# Mutational analysis of a nanobody designed against a VOC domain-containing protein

The target is a VOC domain-containing protein.

Target sequence: MKNVTVSWFEIPVQNMERAIAFYETVFDCKLHRQQMGEIDMAWFPWDEAGKGAGGSLVKNDEFYLPSADGVQIYFSSENVDTEIAKVGKAGGKVLSPKKEIAPDIGFMALFMDTEGNRISLHSNQ

Starting nanobody sequence, numbered sequentially: QVQLVESGGALVQPGGSLRLSCAASGFTSRIKLIRWYRQAPGKEREWVAGMFVIGGLISYEDSVKGRFTISRDDARNTVYLQMNSLKPEDTAVYYCNVFSGEDYWGQGTQVTVSS

Here is the predicted structure of the unmutated complex.
């Protein structure tokens, strides 16, 4: 049986500066800009030795379009209330406040970022 | 201890070909982005071609599309730029750039296209 994992995630954006400000506020982190031709990127902090995939915000009008109806990314959190409490003031919209998924599965919350992407959070408490 | 060493720059006639190499050593983290830039006298450095290693995305500046090809030899830890149908406008110092947590630059190799 083959193990399937994510190597890299990308969140499409229309306004990179606005999106950076939003995610830096919500996750209390610093994103790092990188560019490759017309592809503009902002990389999330990533510990390559740790668990999980790295990823970036990405802007390129040819290939990347924000959507509320697309693939769901679940960011890990110690407690999803921490991030959710910041979403509104950062310019996004809370779509689902913290709720329990099931015993031993943990909690989730949903928000819409400033670009129109639907994003999920997961925590064990 | 990270080093990028470009080679392969030469004087060539219009319509000619060159292959530039960028030998990378000393990296302790996975290389994530590989890019070629060029700088003509009196001009700003401009992006030419790039490769996003994880996703395999390759992109080129419009004026070199179809003439230049970026590639990588993982076994030799070397990046290439194949340059075909060279024009006088391609005359520049060509720089290899690698991102692996931070940006690293080579010293450049001179390409001159002149009849």

Nothing here is measured: all structures and effects on binding are computational predictions.

## Variant 1: I34->M, F52->M, D103->F

In the starting binder, F52 in CDR2 rests against target W8, M36 and W43, D103 in CDR3 hydrogen-bonds to target Q34, and I34 in CDR1 makes no consistent contact. The binder with I34->M, F52->M and D103->F is predicted to underperform the starting design, which remains the incumbent. The variant cannot be placed reliably on the target, and no single mutation can be blamed.

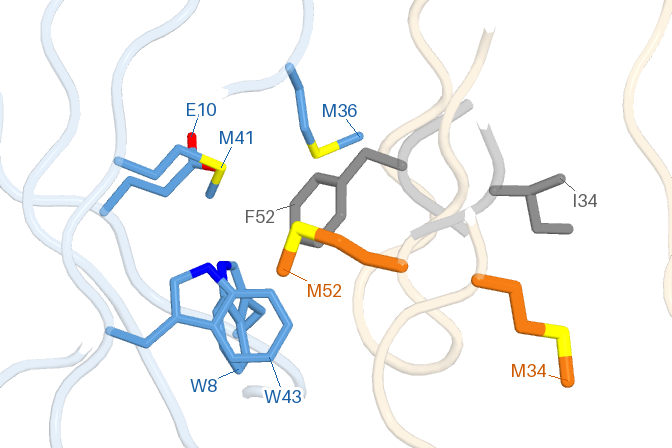
F52->M and I34->M near target W8, M36 and W43, with old side chains in gray, new ones in orange and target residues in blue. These views use one predicted model apiece and draw its polar contacts as dashes; the description keeps to bonds found in a majority of the models.

## Variant 2: K32->T, I54->L

Binder K32 in CDR1 lies against target W43 and W46 and forms a salt bridge with E48, while I54 in CDR2 contacts target W8. When K32->T and I54->L are modeled, the complex is destabilized, and the incumbent stays. No dependable binding geometry emerges. Threonine lacks lysine's reach and charge, which may matter, but so may the altered branching at position 54.

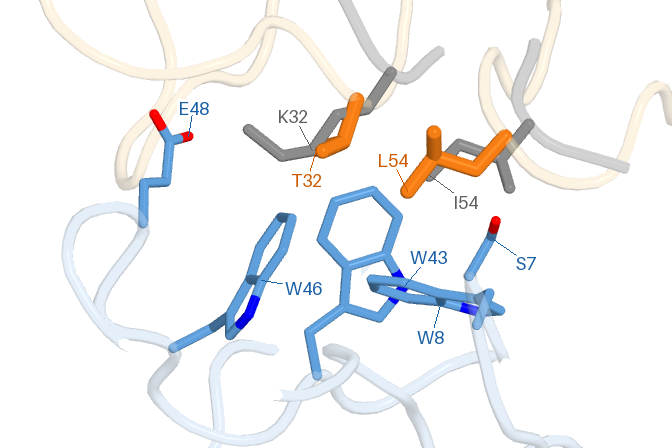
K32->T and I54->L with target W8, W43, W46 and E48.

## Variant 3: R35->L, M51->L

Binder R35 in CDR1 hydrogen-bonds to target Q34 and the backbone of Q35, whereas M51 in CDR2 only grazes target M36. The predicted effect of R35->L with M51->L is to reduce binding, and neither is kept. The variant's position on the target is uncertain. Leucine cannot supply arginine's hydrogen bonds, a plausible cause that this pairing does not isolate.

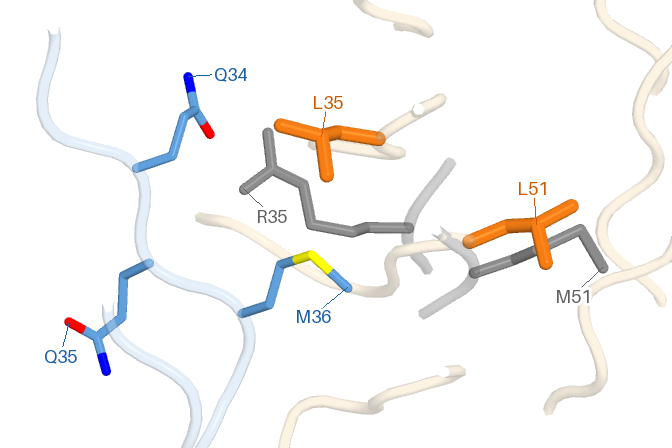
R35->L and M51->L with target Q34, Q35 and M36.

## Variant 4: F52->I, S59->W, F99->W

Binder F52 contacts target W8, M36 and W43, F99 in CDR3 contacts target Q34 and W43, and S59 in CDR2 has no stable partner. With F52->I, S59->W and F99->W, predicted binding improves, and this variant becomes the incumbent.

Binder I52 keeps target W8 and W43 but releases M36. Binder W59 now covers target M36 and I39, and W99 adds target H32 to the contacts phenylalanine made. Binder L57 loses target M36, and D103 loses its hydrogen bond to target Q34. The broad indole rings probably bury enough surface to outweigh these losses, although the individual contributions are not separated.

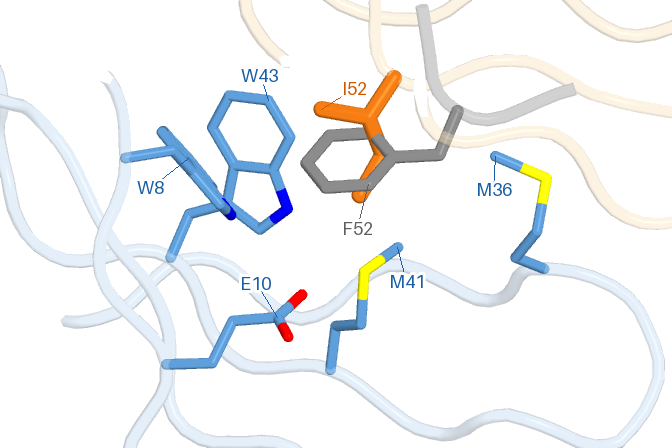
F52->I with target W8, M36, M41 and W43.

## Variant 5: R30->K, K32->R, G50->L

In the incumbent, R30 in CDR1 forms a salt bridge with target E48, K32 touches target W43, W46 and E48, and G50 in CDR2 skims target M36. The binder with R30->K, K32->R and G50->L is predicted to fall far short of the incumbent and is discarded. It adopts no reliable orientation. Since charge is conserved, the cause may be the shape of the basic side chains or crowding by leucine where glycine stood.

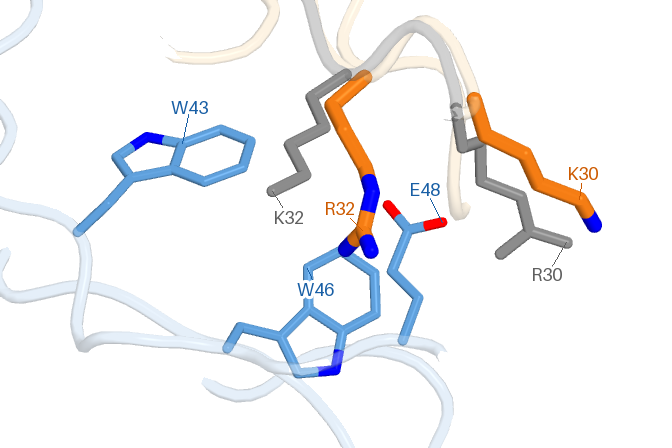
K32->R and R30->K, superimposed on the earlier design's pose, with target W43, W46 and E48.

## Variant 6: R30->L, L33->G, W59->R

Binder R30 pairs with target E48, L33 in CDR1 nestles against target Q34, M41 and W43, and W59 covers target M36 and I39. When R30->L, L33->G and W59->R are modeled, the complex is strongly destabilized, and the incumbent stands. The new contacts cannot be assigned with confidence. Removing a salt bridge, deleting a nonpolar side chain and placing a charge beside hydrophobic residues could each contribute.

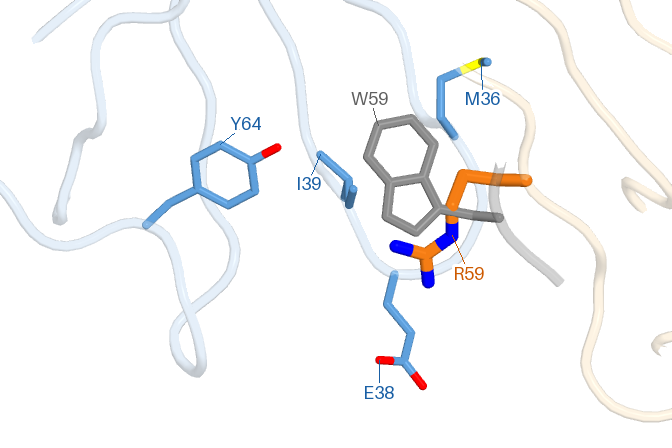
W59->R with target M36, E38, I39 and Y64.

## Variant 7: D103->G

Binder D103 now makes only marginal contact with target Q34. In effect, D103->G leaves predicted binding as it was, and the incumbent keeps its aspartate. Glycine has no persistent target contact, while binder L33 gains one with target M36. The aspartate side chain appears to contribute little in this background.

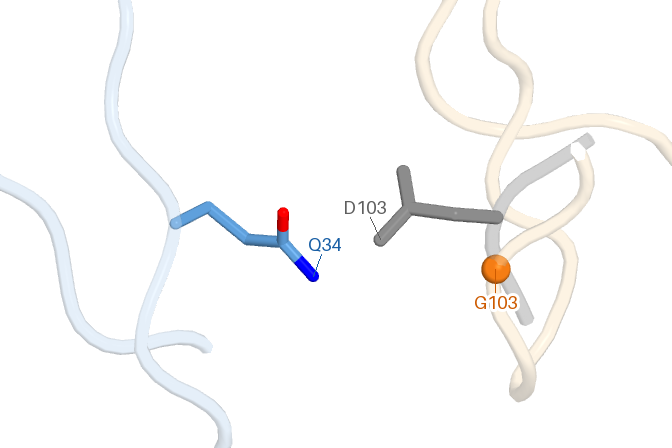
D103->G with target Q34.

## Variant 8: I54->P, W59->S, W99->F

Binder I54 contacts target W8 and W46, W59 contacts target M36 and I39, and W99 contacts target H32, Q34 and W43. With I54->P and the reversions W59->S and W99->F, predicted binding suffers, so the incumbent is unchanged.

Binder P54 touches target W8 and forms a backbone hydrogen bond with S7. Binder S59 scarcely reaches target M36, and F99 loses target H32. Contacts return between binder I52 and target M36 and between binder D103 and target Q34. The lost tryptophan surface may explain the decline, but this variant alone cannot exclude the proline.

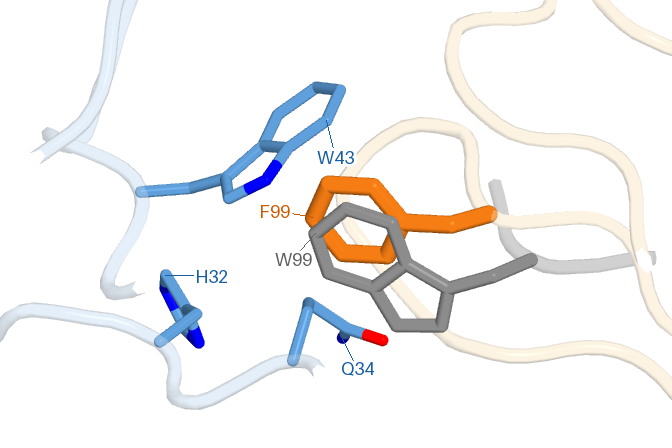
W99->F with target H32, Q34 and W43.

## Variant 9: I54->P

Here binder I54, which lies against target W8 and W46, is mutated alone. The binder with I54->P is predicted to outbind the incumbent and replaces it. Proline retains those contacts and adds target W43, while binder W59 gains target Y64. The compact ring probably fits the target's tryptophans well and may stiffen CDR2. Variant 8 differs from this one only by its reversions, so binder W59 and W99 appear valuable, at least as a pair.

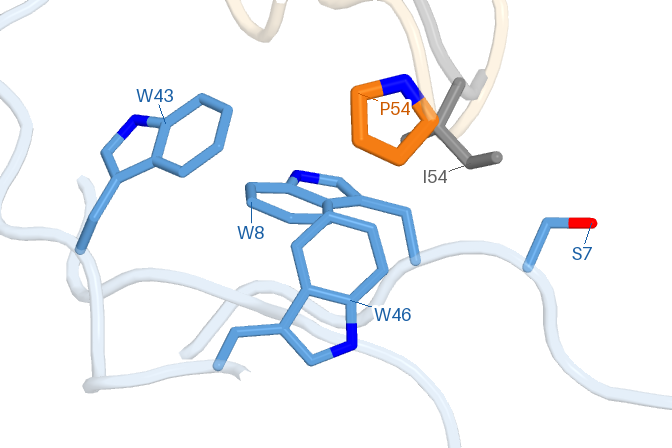
I54->P with target S7, W8, W43 and W46.

## Variant 10: S100->A

Binder S100 in CDR3 has no sustained contact with the target. When S100->A is modeled, the complex is greatly destabilized, and serine is retained. Alanine likewise makes no sustained contact. Elsewhere, binder L33 exchanges target M41 for M36, and P54 loses target W43. These shifts do not readily explain so large an effect. The serine hydroxyl might support the conformation of CDR3, but that is conjecture.

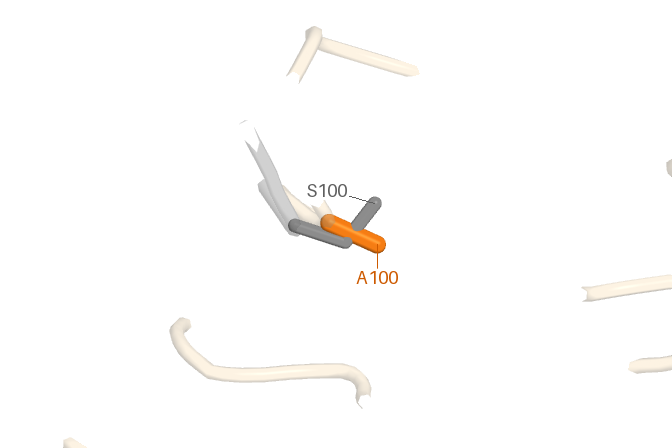
S100->A, with no target residue near enough to be drawn.

## Variant 11: G101->D, D103->N

In binder CDR3, G101 has no regular target partner and D103 only brushes target Q34. The computed effect of G101->D with D103->N is to boost binding, and both pass into the new incumbent.

Neither position gains a contact. Instead, binder R30 comes to rest on target W46 and hydrogen-bonds to the backbone of E48, while binder W59 loses target Y64. Moving the negative charge along CDR3 may subtly reseat the binder, but the local contacts do not explain the gain, and neither mutation can be credited alone.

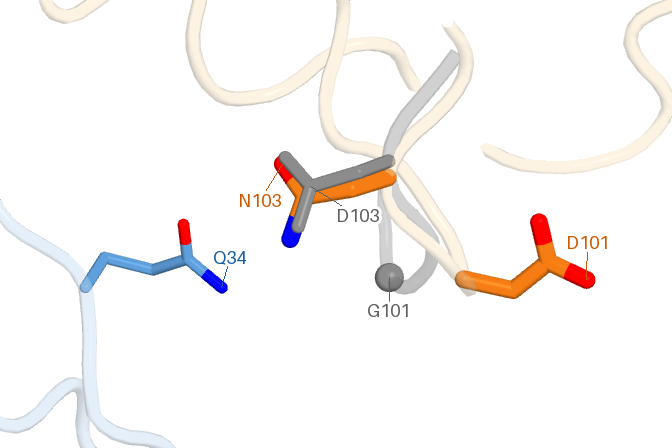
D103->N and G101->D with target Q34.

## Variant 12: P54->K

Binder P54 sits among target W8, W43 and W46. In the case of P54->K, predicted binding suffers, and proline stays. Lysine keeps target W46 and hydrogen-bonds to the backbone of target G50 and G52, but gives up W8 and W43. Binder L57 picks up target W8, while R30 loses target E48 and L33 loses target M41. The new polar bonds apparently fail to compensate for poorer packing against the aromatic cluster.

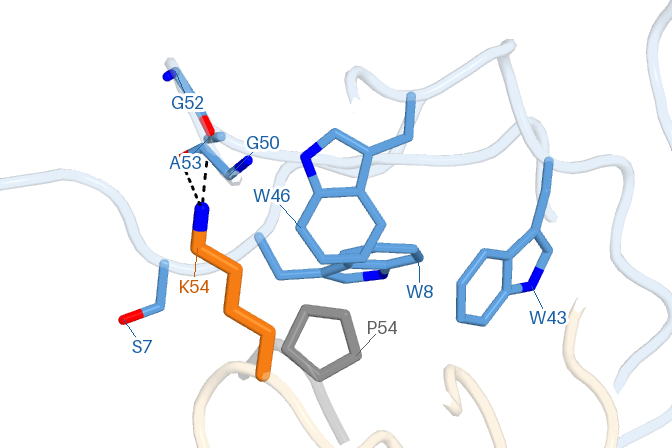
P54->K with target W8, W43, W46, G50 and G52.

## Variant 13: R35->G

Binder R35 hydrogen-bonds to target Q34 and the Q35 backbone and also leans on M36. The binder with R35->G is predicted to underperform the incumbent by a wide margin and is not carried forward. No trustworthy arrangement of the complex results. This single mutation suggests that arginine anchors the binder to that target strand, although glycine could also loosen the binder's own backbone.

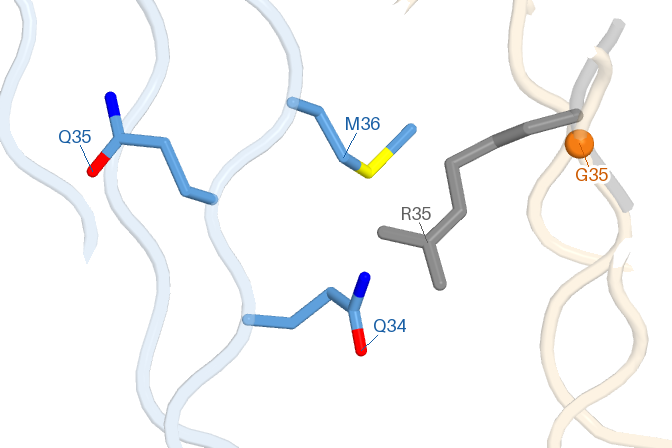
R35->G with target Q34, Q35 and M36.

## Variant 14: N103->Y

Binder N103 makes only glancing contact with target Q34. When N103->Y is modeled, the complex is severely destabilized, and asparagine is kept. Tyrosine lies against target Q34 and hydrogen-bonds to it and to the backbone of target R33. However, binder R30 loses target W46 and its bond to the E48 backbone, and binder L33 loses target M41. Since glycine and aspartate perform alike here, the bulky ring may make its local contacts at the cost of displacing CDR1.

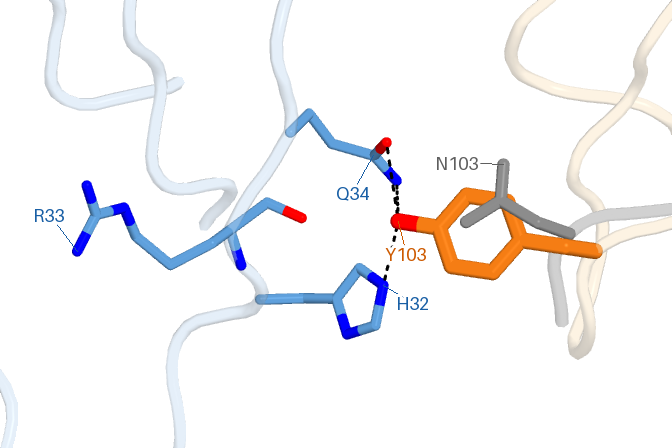
N103->Y with target H32, R33 and Q34.

## Variant 15: R30->E, L33->F

Binder R30 engages target W46 and E48, and L33 fits against target Q34, M41 and W43. The predicted effect of R30->E with L33->F is to reduce binding sharply, leaving the incumbent in place. The binding mode is unresolved. Glutamate may be repelled by target E48, and phenylalanine may be too large for leucine's site, but these effects cannot be separated.

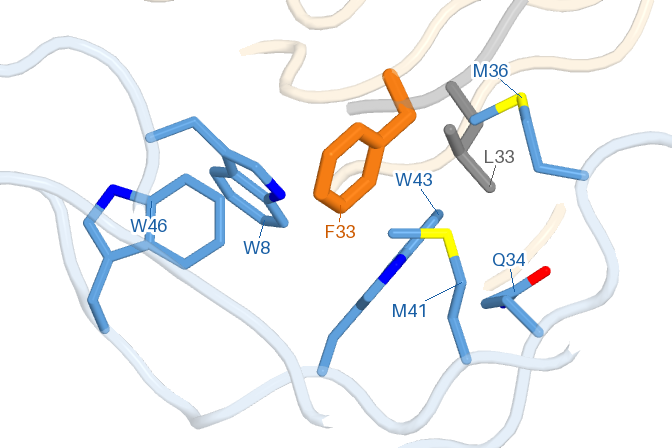
L33->F with target W8, Q34, M36, M41, W43 and W46.

## Variant 16: P54->V, G55->S

In binder CDR2, P54 contacts target W8, W43 and W46, and G55 lightly touches target S7 and W8. With P54->V and G55->S, predicted binding is essentially unaffected, and the incumbent is retained. Valine keeps target W8 and W46 but not W43, while serine settles against target W8. A compact nonpolar residue thus seems acceptable at position 54, though serine may be offsetting a loss.

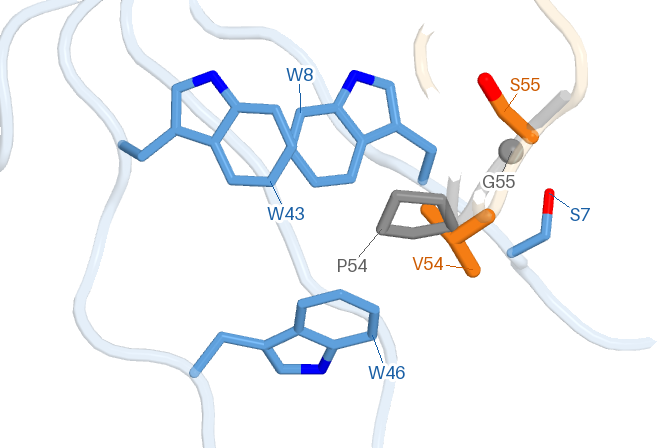
P54->V and G55->S with target S7, W8, W43 and W46.

## Variant 17: R35->L

Binder R35, which bonds to target Q34 and Q35 and contacts M36, is now changed to leucine alone. The binder with R35->L is predicted to perform far below the incumbent and is rejected. Its placement is again unreliable. Because both leucine and glycine fare badly, nonpolar bulk seems unable to replace arginine's reach and hydrogen bonds.

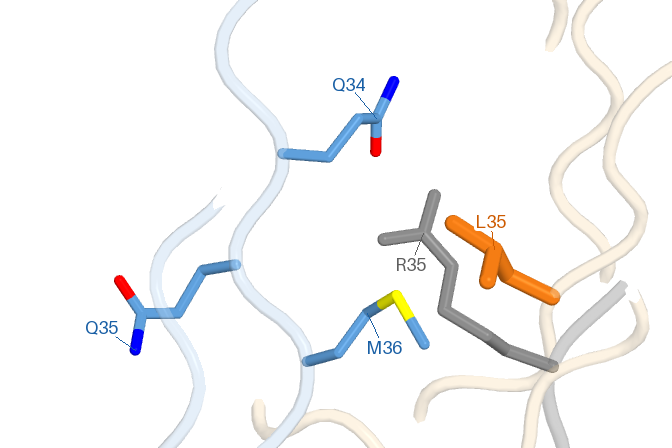
R35->L with target Q34, Q35 and M36.

## Final design and the target's preferences

The best design is variant 11, which carries F52->I, I54->P, S59->W, F99->W, G101->D and D103->N. It is predicted to bind far better than the starting design, with moderate confidence in the modeled interface.

Final sequence: QVQLVESGGALVQPGGSLRLSCAASGFTSRIKLIRWYRQAPGKEREWVAGMIVPGGLIWYEDSVKGRFTISRDDARNTVYLQMNSLKPEDTAVYYCNVWSDENYWGQGTQVTVSS

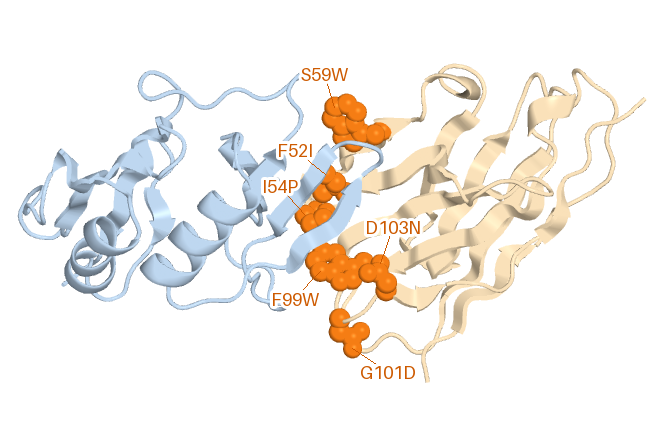
The whole final complex, with the target in pale blue, the binder in pale orange and side chains that differ from the start as orange spheres.

The predictions favor compact nonpolar side chains against the target's W8, W43 and W46 cluster, supplied by binder L33, I52 and P54. They also favor tryptophans at binder positions 59 and 99, assessed together: W59 covers target M36, I39 and F63, and W99 meets target H32, Q34 and W43. Among polar contacts, binder R35 has the clearest support, bonding to target Q34 and the Q35 backbone. Binder S29 and R30 engage target E48, and binder K32 rests on target W43, although none of these is tested alone.

The predictions disfavor replacing binder R35 with glycine or leucine, placing lysine at 54 or tyrosine at 103, and changing S100 to alanine despite its lack of direct contact. Added hydrogen bonds do not appear to help when they come at the expense of existing packing on the target's aromatic surface.